Scientist: The target is a DUF3168 domain-containing protein from Clostridium, possibly just one domain of it: MIPFLIELTKEFKKVCKESYLEINTSEKVIYPYLTFSYSSEILENKREGFYIEVDIFDSCGADTLKLEQLTEDIRQHFLKSSILTEKVLLQFKVGSRRMIPTTNKHIKRRWLQLYCKVDWRE

The starting binder is a nanobody: QLQLVESGGGLVQAGGSLRLSCTASGSTDYMGWFRQGPGKEREFVAVINWNSGNTYYVDSVKGRFTISRDNAKNTLYLQMNSLKSEDTAVYYCAALGNRYNKAFDYWGKGTRVTVSS

Folding the sequences together gives this model.
């Protein structure tokens, strides 16, 4: 679990500096940022699959072009990506994306689903 | 308006323990602790997902601090053991204000913890 989260966080930070597990834990919120969460399933041969939900937030009004580009950059970063370390092999796939309304007209939210197959090497 | 009230701060010798409390006026999905040491920016300490009970800590407090909750009292706790002088700070309770932004929007006034060596 820990090696998976370490590598996943590193990969998110390559495309979005403000990346956080579950909730933005910074003292002062900097836009744009993303949060991610996961759920797991046991696969055959004791491998694990992780469904990863990504929320991307930006402080913008009607002009969402930069937010759309960031969402696509994240999607492209994980499209058929794999990461091999001494402890894990991670293989990513990209799923759905959505616009999710917020109650604050100045904060826009996008949602992206990833899937990660994990082979534990230890 | 979610209101957060901290208590339990004080003076303690290095190696000692304190328990901080934070009472919330309503429900929220995430609560946590931040701290601000002398001359430093406020930093994350610990967070709990109120529904699942999952917890996350900054590395410097892992194994020494335990975040927990009492659902019936809407009260968040921070048990601080093996305190070090670098733990001296004002400790702030924080809560998620809007489930759609997934960031802390509500803050308490803080409670001071001083660790003497």
């Amino acid at each position: 679990m820990i090696p998976f989260l370490i590598e996943l966080t590193k990969e998110f930070k390559k495309v979005c500096k403000e990346s956080y597990l579950e909730i933005n834990t910074s003292e002062k919120v900097i836009y744009p940022y993303l949060t991610f969460s996961y759920s797991s399933e046991i696969l055959e041969n004791k491998r694990e699959g992780f469904y990863i939900e990504v929320d991307i937030f930006d402080s913008c009004g009607a002009d969402t072009l930069k937010l759309e580009q960031l969402t696509e950059d994240i999607r492209q970063h994980f499209l058929k990506s794999s990461i091999l370390t001494e402890k894990v092999l991670l293989q990513f796939k990209v799923g759905s994306r959505r616009m999710i309304p917020t109650t604050n007209k100045h904060i826009k939210r996008r949602w992206l689903q990833l899937y990660c197959k994990v082979d534990w090497r230890e | 308006q979610l209101q957060l009230v901290e208590s339990g701060g004080g003076l303690v010798q290095a190696g000692g323990s304190l328990r901080l409390s934070c009472t919330a006026s309503g429900s929220t999905d995430y609560m946590g602790w931040f701290r601000q040491g002398p001359g430093k920016e406020r930093e994350f300490v610990a967070v709990i997902n109120w529904n699942s009970g999952n917890t996350y800590y900054v590395d410097s407090v892992k194994g020494r601090f335990t975040i927990s909750r009492d659902n019936a009292k809407n009260t968040l706790y921070l048990q601080m053991n093996s305190l070090k002088s670098e733990d001296t700070a004002v400790y702030y309770c924080a809560a998620l204000g809007n489930r759609y932004n997934k960031a802390f929007d509500y803050w308490g006034k803080g409670t001071r913890v001083t660790v003497s060596s």

How does it sit?

Colleague: Nanobody Y30, V47, L96 and F104 gather around target I23, while nanobody Y30, N49 and Y56 hydrogen-bond to target E22. Nanobody F34 and F44 meet target T25, and the third binding loop reaches target Y33, D55 and F57, which lie in strands. Numbering runs sequentially along each chain, without an antibody scheme. All structures and binding effects here come from prediction, not laboratory measurement.

Scientist: Each round mutates the incumbent, the best nanobody so far. What about Y100I with N101D? Y100 rests against target T102 and R109, and N101 has a backbone hydrogen bond with target Y33.

Colleague: The pair is predicted to weaken binding. I100 retains only target T102, and nanobody N98 loses its bond to target T103. D101 adds a hydrogen bond to target Y31 and contact with target F57, apparently too little compensation.

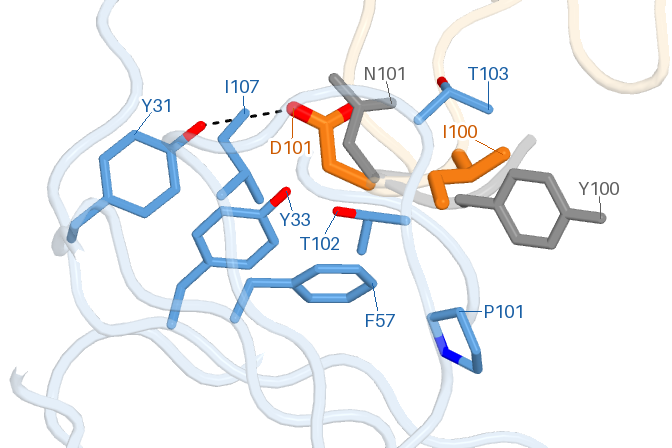
Y100I and N101D near target Y31, F57 and T102, with old side chains gray, new ones orange and target residues blue. The close-ups each come from a single predicted structure, whose polar contacts are dashed; some don't hold up in repeat predictions, and the text doesn't count them.

Scientist: And Y30K with Y100D? Y30 lies against target E22 and I23, and Y100 against target T102 and R109.

Colleague: Computed binding goes down sharply, and the nanobody has no reliable placement. Trading aromatic rings for charges may strip packing from both patches.

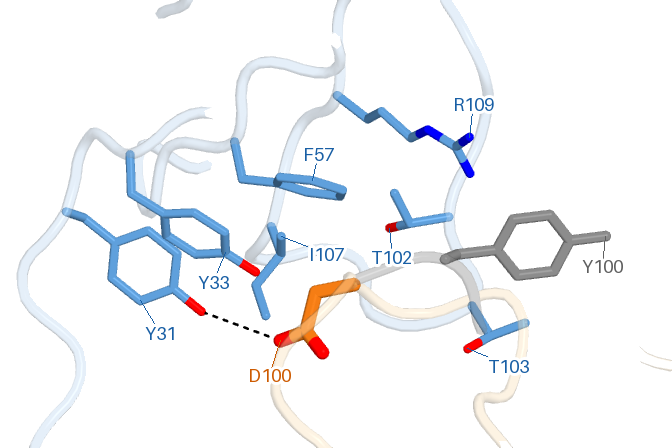
Y100D beside target T102, T103 and R109.

Scientist: Y30I with K102P? Y30 bonds to target E22. K102 pairs its backbone with target N24, lies along target T35 and F57, and forms a salt bridge with target D55.

Colleague: This is expected to reduce affinity greatly. No trustworthy pose emerges, perhaps because proline lacks both lysine's charge and a backbone NH, and isoleucine cannot replace tyrosine's hydroxyl.

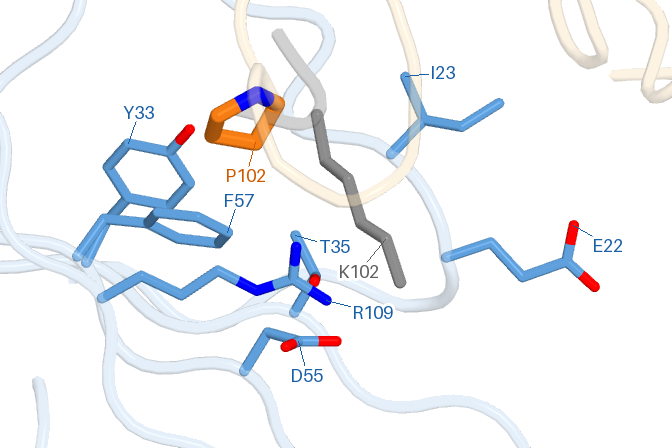
K102P among target T35, D55 and F57.

Scientist: What happens with K102W and A103K? K102 pairs with target D55, while A103 only grazes target I23, N24, V29 and Y33.

Colleague: They are predicted to weaken binding severely, leaving the arrangement uncertain. A positive charge one position along may be no substitute, or the added bulk may not fit.

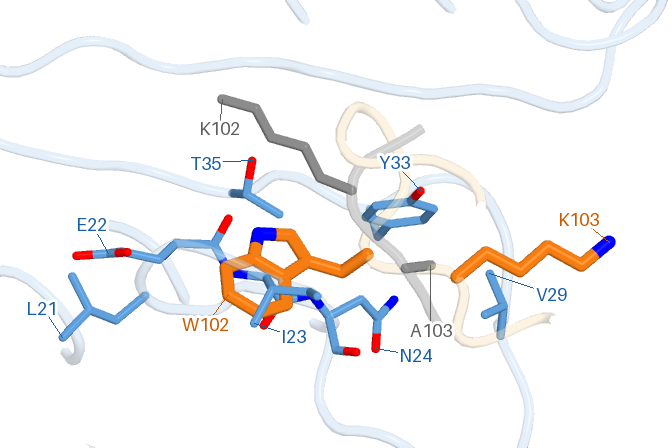
K102W and A103K overlaid on the earlier pose, near target N24, Y33 and T35.

Scientist: How about Y30N and K102T, replacing the ring against target I23 and the lysine reaching target D55?

Colleague: That is expected to hurt badly, with no dependable complex to inspect. Both replacements can hydrogen-bond, but they are probably too short to reach the old partners.

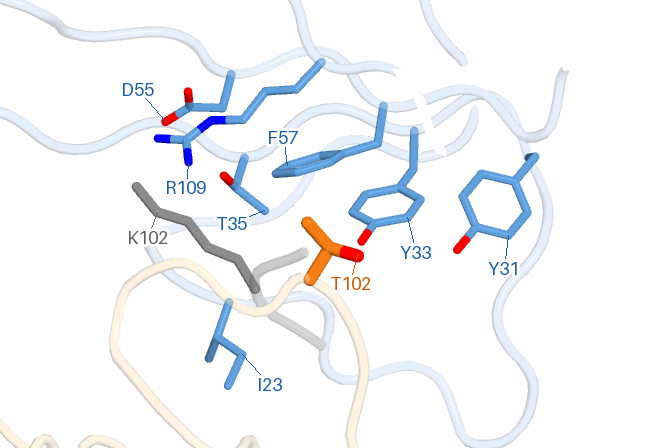
K102T superimposed on the earlier pose, beside target T35, D55 and F57.

Scientist: R99D with K102F? R99 just brushes target R109, and K102 lies across target T35 and F57.

Colleague: Computed binding falls steeply, and the pose is unresolved. Phenylalanine might seem suited to target F57, but it cannot form a salt bridge. The charge reversal at nanobody position 99 could also contribute.

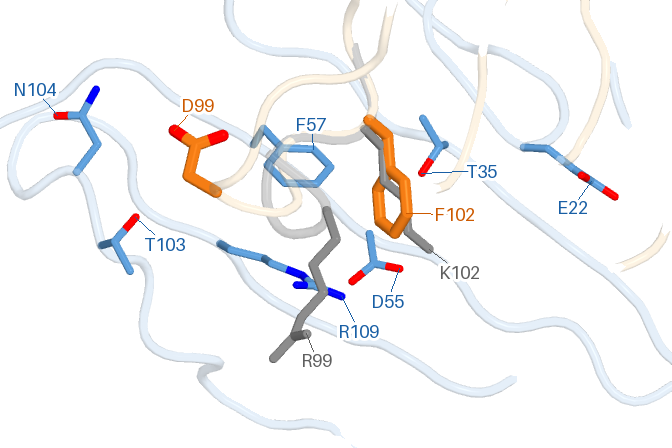
K102F and R99D near target D55, F57 and R109.

Scientist: Take N98G with A103L. N98 hydrogen-bonds to target T103, and A103 sits lightly by target V29 and Y33.

Colleague: Together they are expected to reduce affinity substantially. There is no credible placement, even with nanobody K102 intact. Glycine may loosen the loop, and leucine may crowd it.

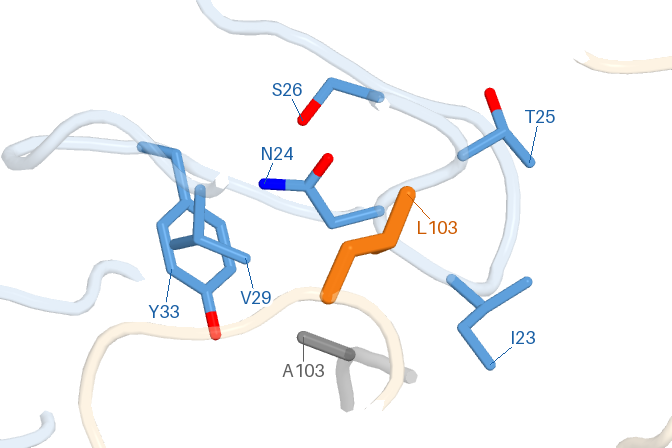
A103L laid onto the earlier pose, near target N24, V29 and Y33.

Scientist: And N101Y with K102L? N101 has its backbone bond to target Y33, and K102 its salt bridge to target D55.

Colleague: Binding is predicted to weaken greatly, with no settled pose. Leucine preserves some of lysine's hydrocarbon character, so the charged tip may be what matters, although the new tyrosine could share the blame.

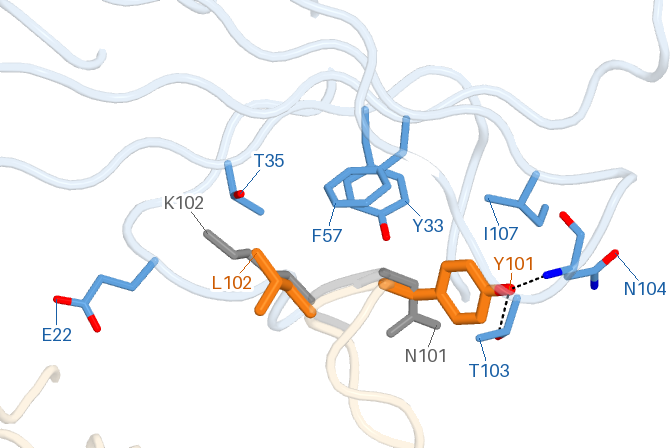
K102L and N101Y beside target Y33, T35 and F57.

Scientist: What of N49Y and L96I? N49 bonds to target E22, and L96 presses against target I23.

Colleague: They are expected to hurt considerably. The contacts cannot be read reliably, but a large ring and a branch nearer the backbone may disturb the fit around this target loop.

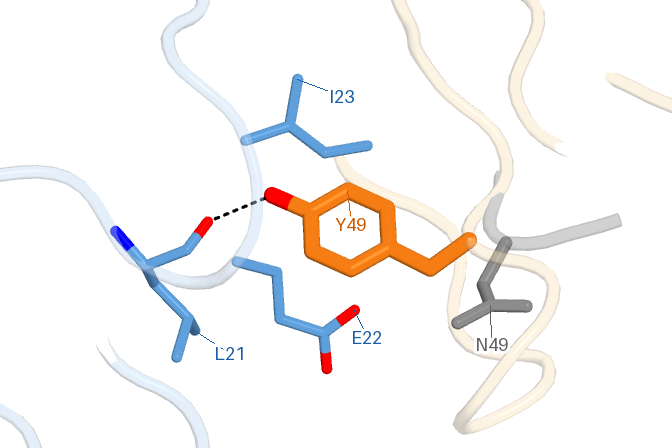
N49Y next to target L21, E22 and I23.

Scientist: Y100R with K102R? Y100 touches target T102 and R109, and K102 reaches target D55.

Colleague: Computed binding goes down. R102 preserves lysine's contacts, including the salt bridge, but R100 only skims the surface. Lost ring packing and extra positive charge near target R109 are plausible costs.

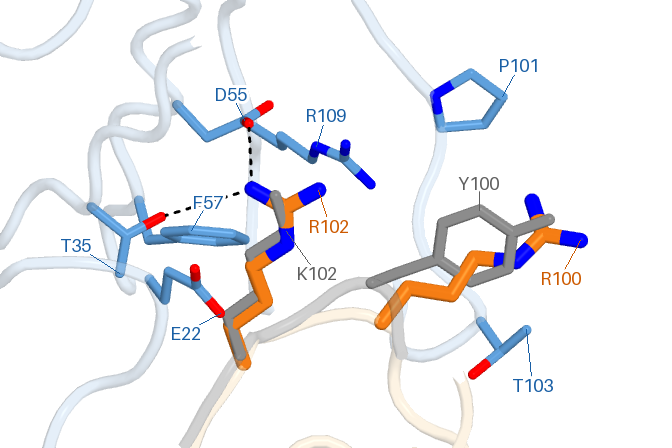
K102R and Y100R around target D55, F57 and R109.

Scientist: N98Q with K102Y? N98 hydrogen-bonds to target T103, and K102 pairs with target D55.

Colleague: That is expected to reduce affinity drastically, so the starting design remains the incumbent. No convincing pose forms. Tyrosine's hydroxyl probably cannot stand in for a positive charge, and the longer glutamine may misplace its amide.

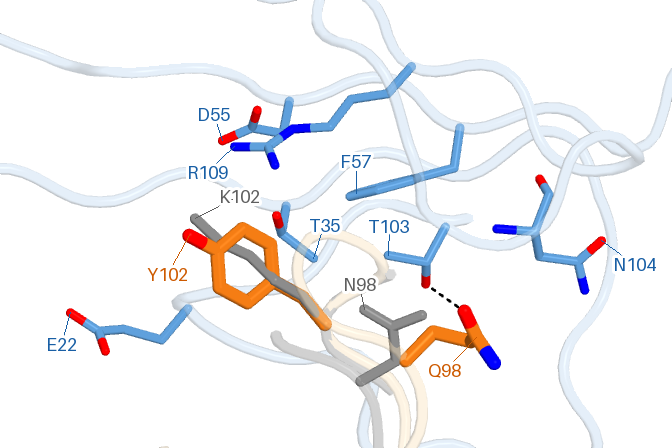
K102Y and N98Q near target D55, F57 and T103.

Scientist: How do Y56R and N101I fare? Y56 contacts target L21 and bonds to target E22, while N101 has a backbone bond with target Y33.

Colleague: They are predicted to strengthen binding, and both enter the incumbent. R56 lies against target L21 and hydrogen-bonds to its backbone. I101 meets target I107, and nanobody F34 gains contact with target E27, though nanobody N98 loses its bond to target T103. Arginine suits a backbone carbonyl and isoleucine a nonpolar neighbor, so either mutation could explain the gain.

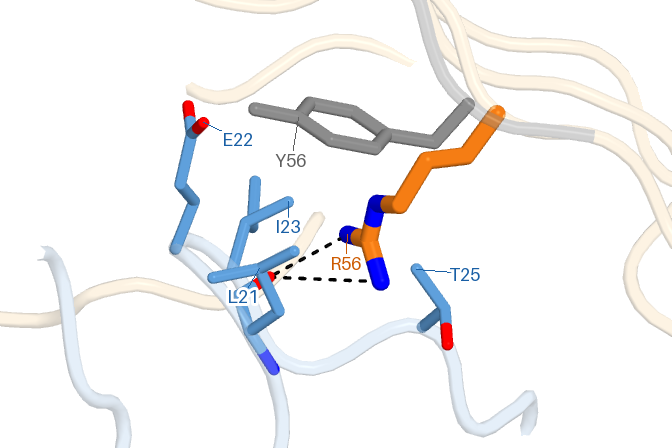
Y56R beside target L21 and E22.

Scientist: I101N with K102R? I101 now touches target I107, and K102 target T35, D55 and F57.

Colleague: The pair is expected to hurt. N101 hydrogen-bonds to target Y31 instead. R102 keeps the salt bridge and adds bonds to target Y33 and T35, but leaves target F57. The added polar contacts seem not to repay the lost packing.

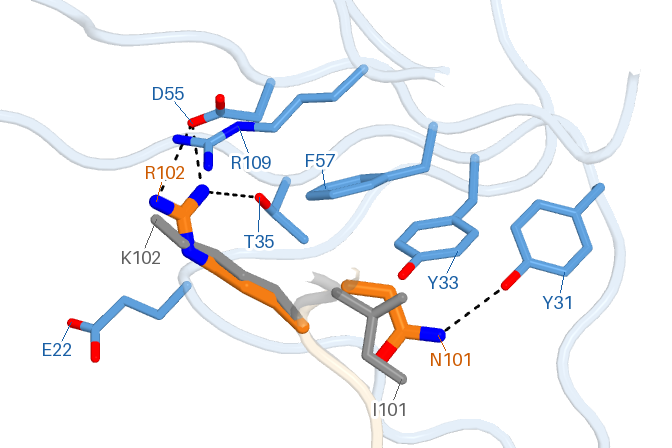
K102R and I101N near target Y31, T35 and D55.

Scientist: What about Y30H and N49D? Both original residues hydrogen-bond to target E22.

Colleague: Computed binding goes far down. H30 still touches target I23, but both bonds vanish and D49 finds no lasting partner. Target E22 likely needs hydrogen-bond donors, and aspartate offers a repelling charge instead.

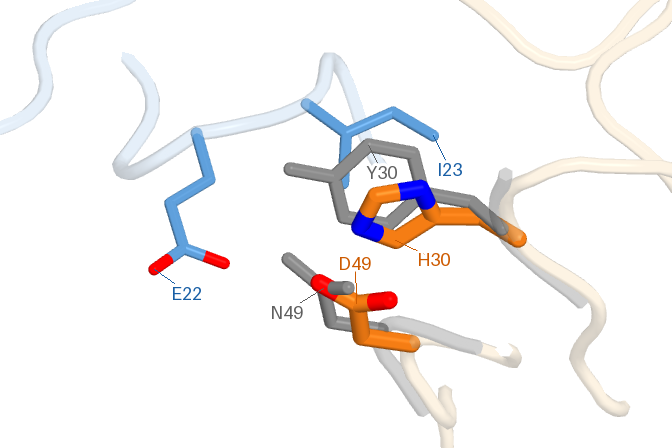
Y30H and N49D beside target E22 and I23.

Scientist: R56Y with A103L? R56 holds target L21, and A103 now rests against target N24.

Colleague: This is predicted to weaken binding. Y56 regains target E22 and L103 reaches target V29 and Y33, but target E27 loses its contact with nanobody F34 and its salt bridge with nanobody R42. Either the reversion or leucine's bulk could be responsible.

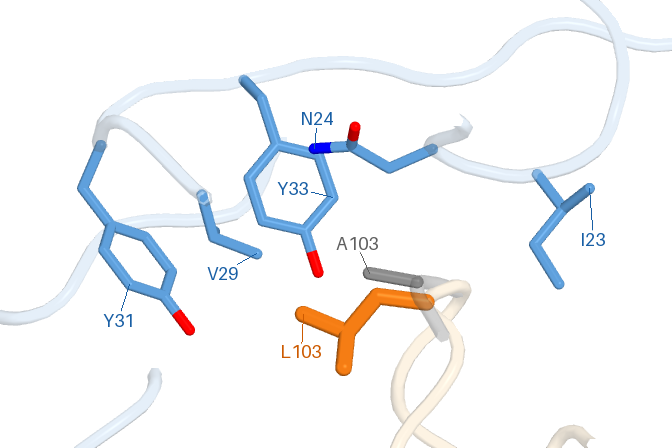
A103L among target N24, V29 and Y33.

Scientist: And D29Y with A103S? D29 has no consistent target contact, and A103 touches target N24.

Colleague: They are expected to enhance affinity, and both are carried forward. S103 hydrogen-bonds to target Y33, and nanobody K102 no longer sits close to the like charge of target R109. A small side chain with a hydroxyl plausibly suits this spot. Y29 finds no steady partner, so contacts cannot explain any contribution it makes.

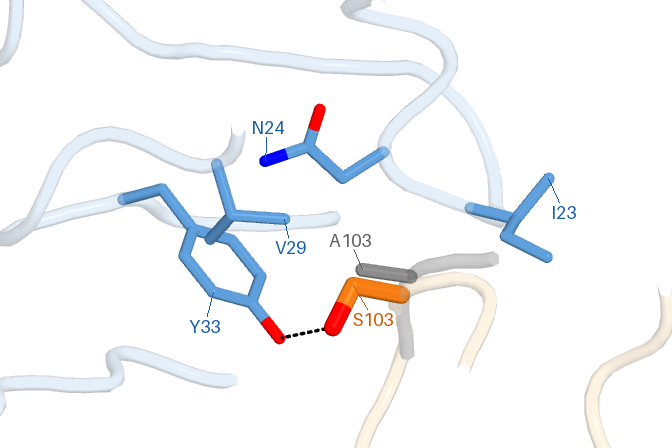
A103S near target N24 and Y33.

Scientist: L96N with S103P? L96 leans on target I23, and S103 bonds to target Y33.

Colleague: Computed binding drops sharply, and the nanobody settles differently. N96 hardly reaches target I23. P103 touches target I23, N24 and V29 but loses the hydrogen bond, while nanobody Y100 leaves target T102 and T103. Lost hydrophobic contact and a constrained backbone may both matter.

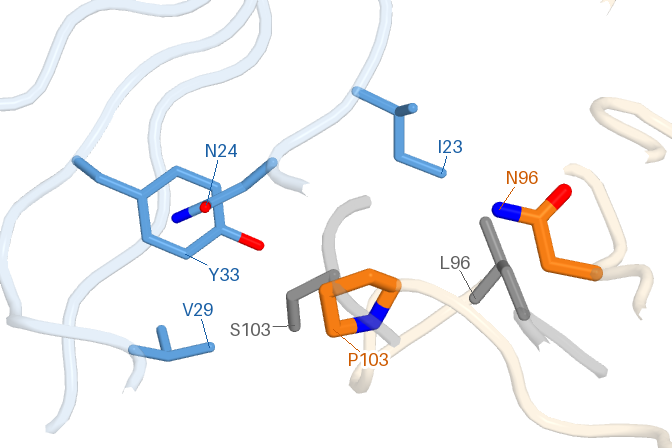
S103P and L96N beside target I23, N24, V29 and Y33.

Scientist: Which design is best overall?

Colleague: The one carrying D29Y, Y56R, N101I and A103S, predicted to bind far more strongly than the start, with a confidently modelled interface: QLQLVESGGGLVQAGGSLRLSCTASGSTYYMGWFRQGPGKEREFVAVINWNSGNTRYVDSVKGRFTISRDNAKNTLYLQMNSLKSEDTAVYYCAALGNRYIKSFDYWGKGTRVTVSS

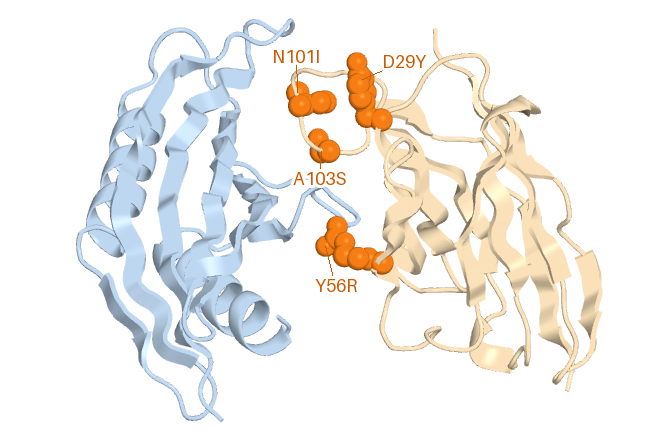
The final complex, with the target pale blue, the nanobody pale orange and side chains differing from the start as orange spheres.

Scientist: So what does this target want from a binder?

Colleague: The predictions favor nonpolar cover for target I23 from nanobody Y30, L96 and F104, with nanobody F34 and F44 against target T25. They favor hydrogen bonds from nanobody Y30 to target E22, from R56 to the backbone of target L21, and from a small serine at 103 to target Y33. In the nanobody's third loop, they prefer aromatic Y100 against target T102 and T103, and hydrophobic I101, which ends up against target F57.

They also favor lysine at nanobody 102, bonding through backbone contacts to target N24 and Y33 and lying along target T35 and F57. Its salt bridge to target D55 is absent from the final model, so charge may be only part of its value. Because the mutations come in pairs, individual roles remain inferences, but the predictions argue against uncharged replacements at 102, bulk or proline at 103, an acid beside target E22, and giving up the nanobody's tyrosines at 30 and 100.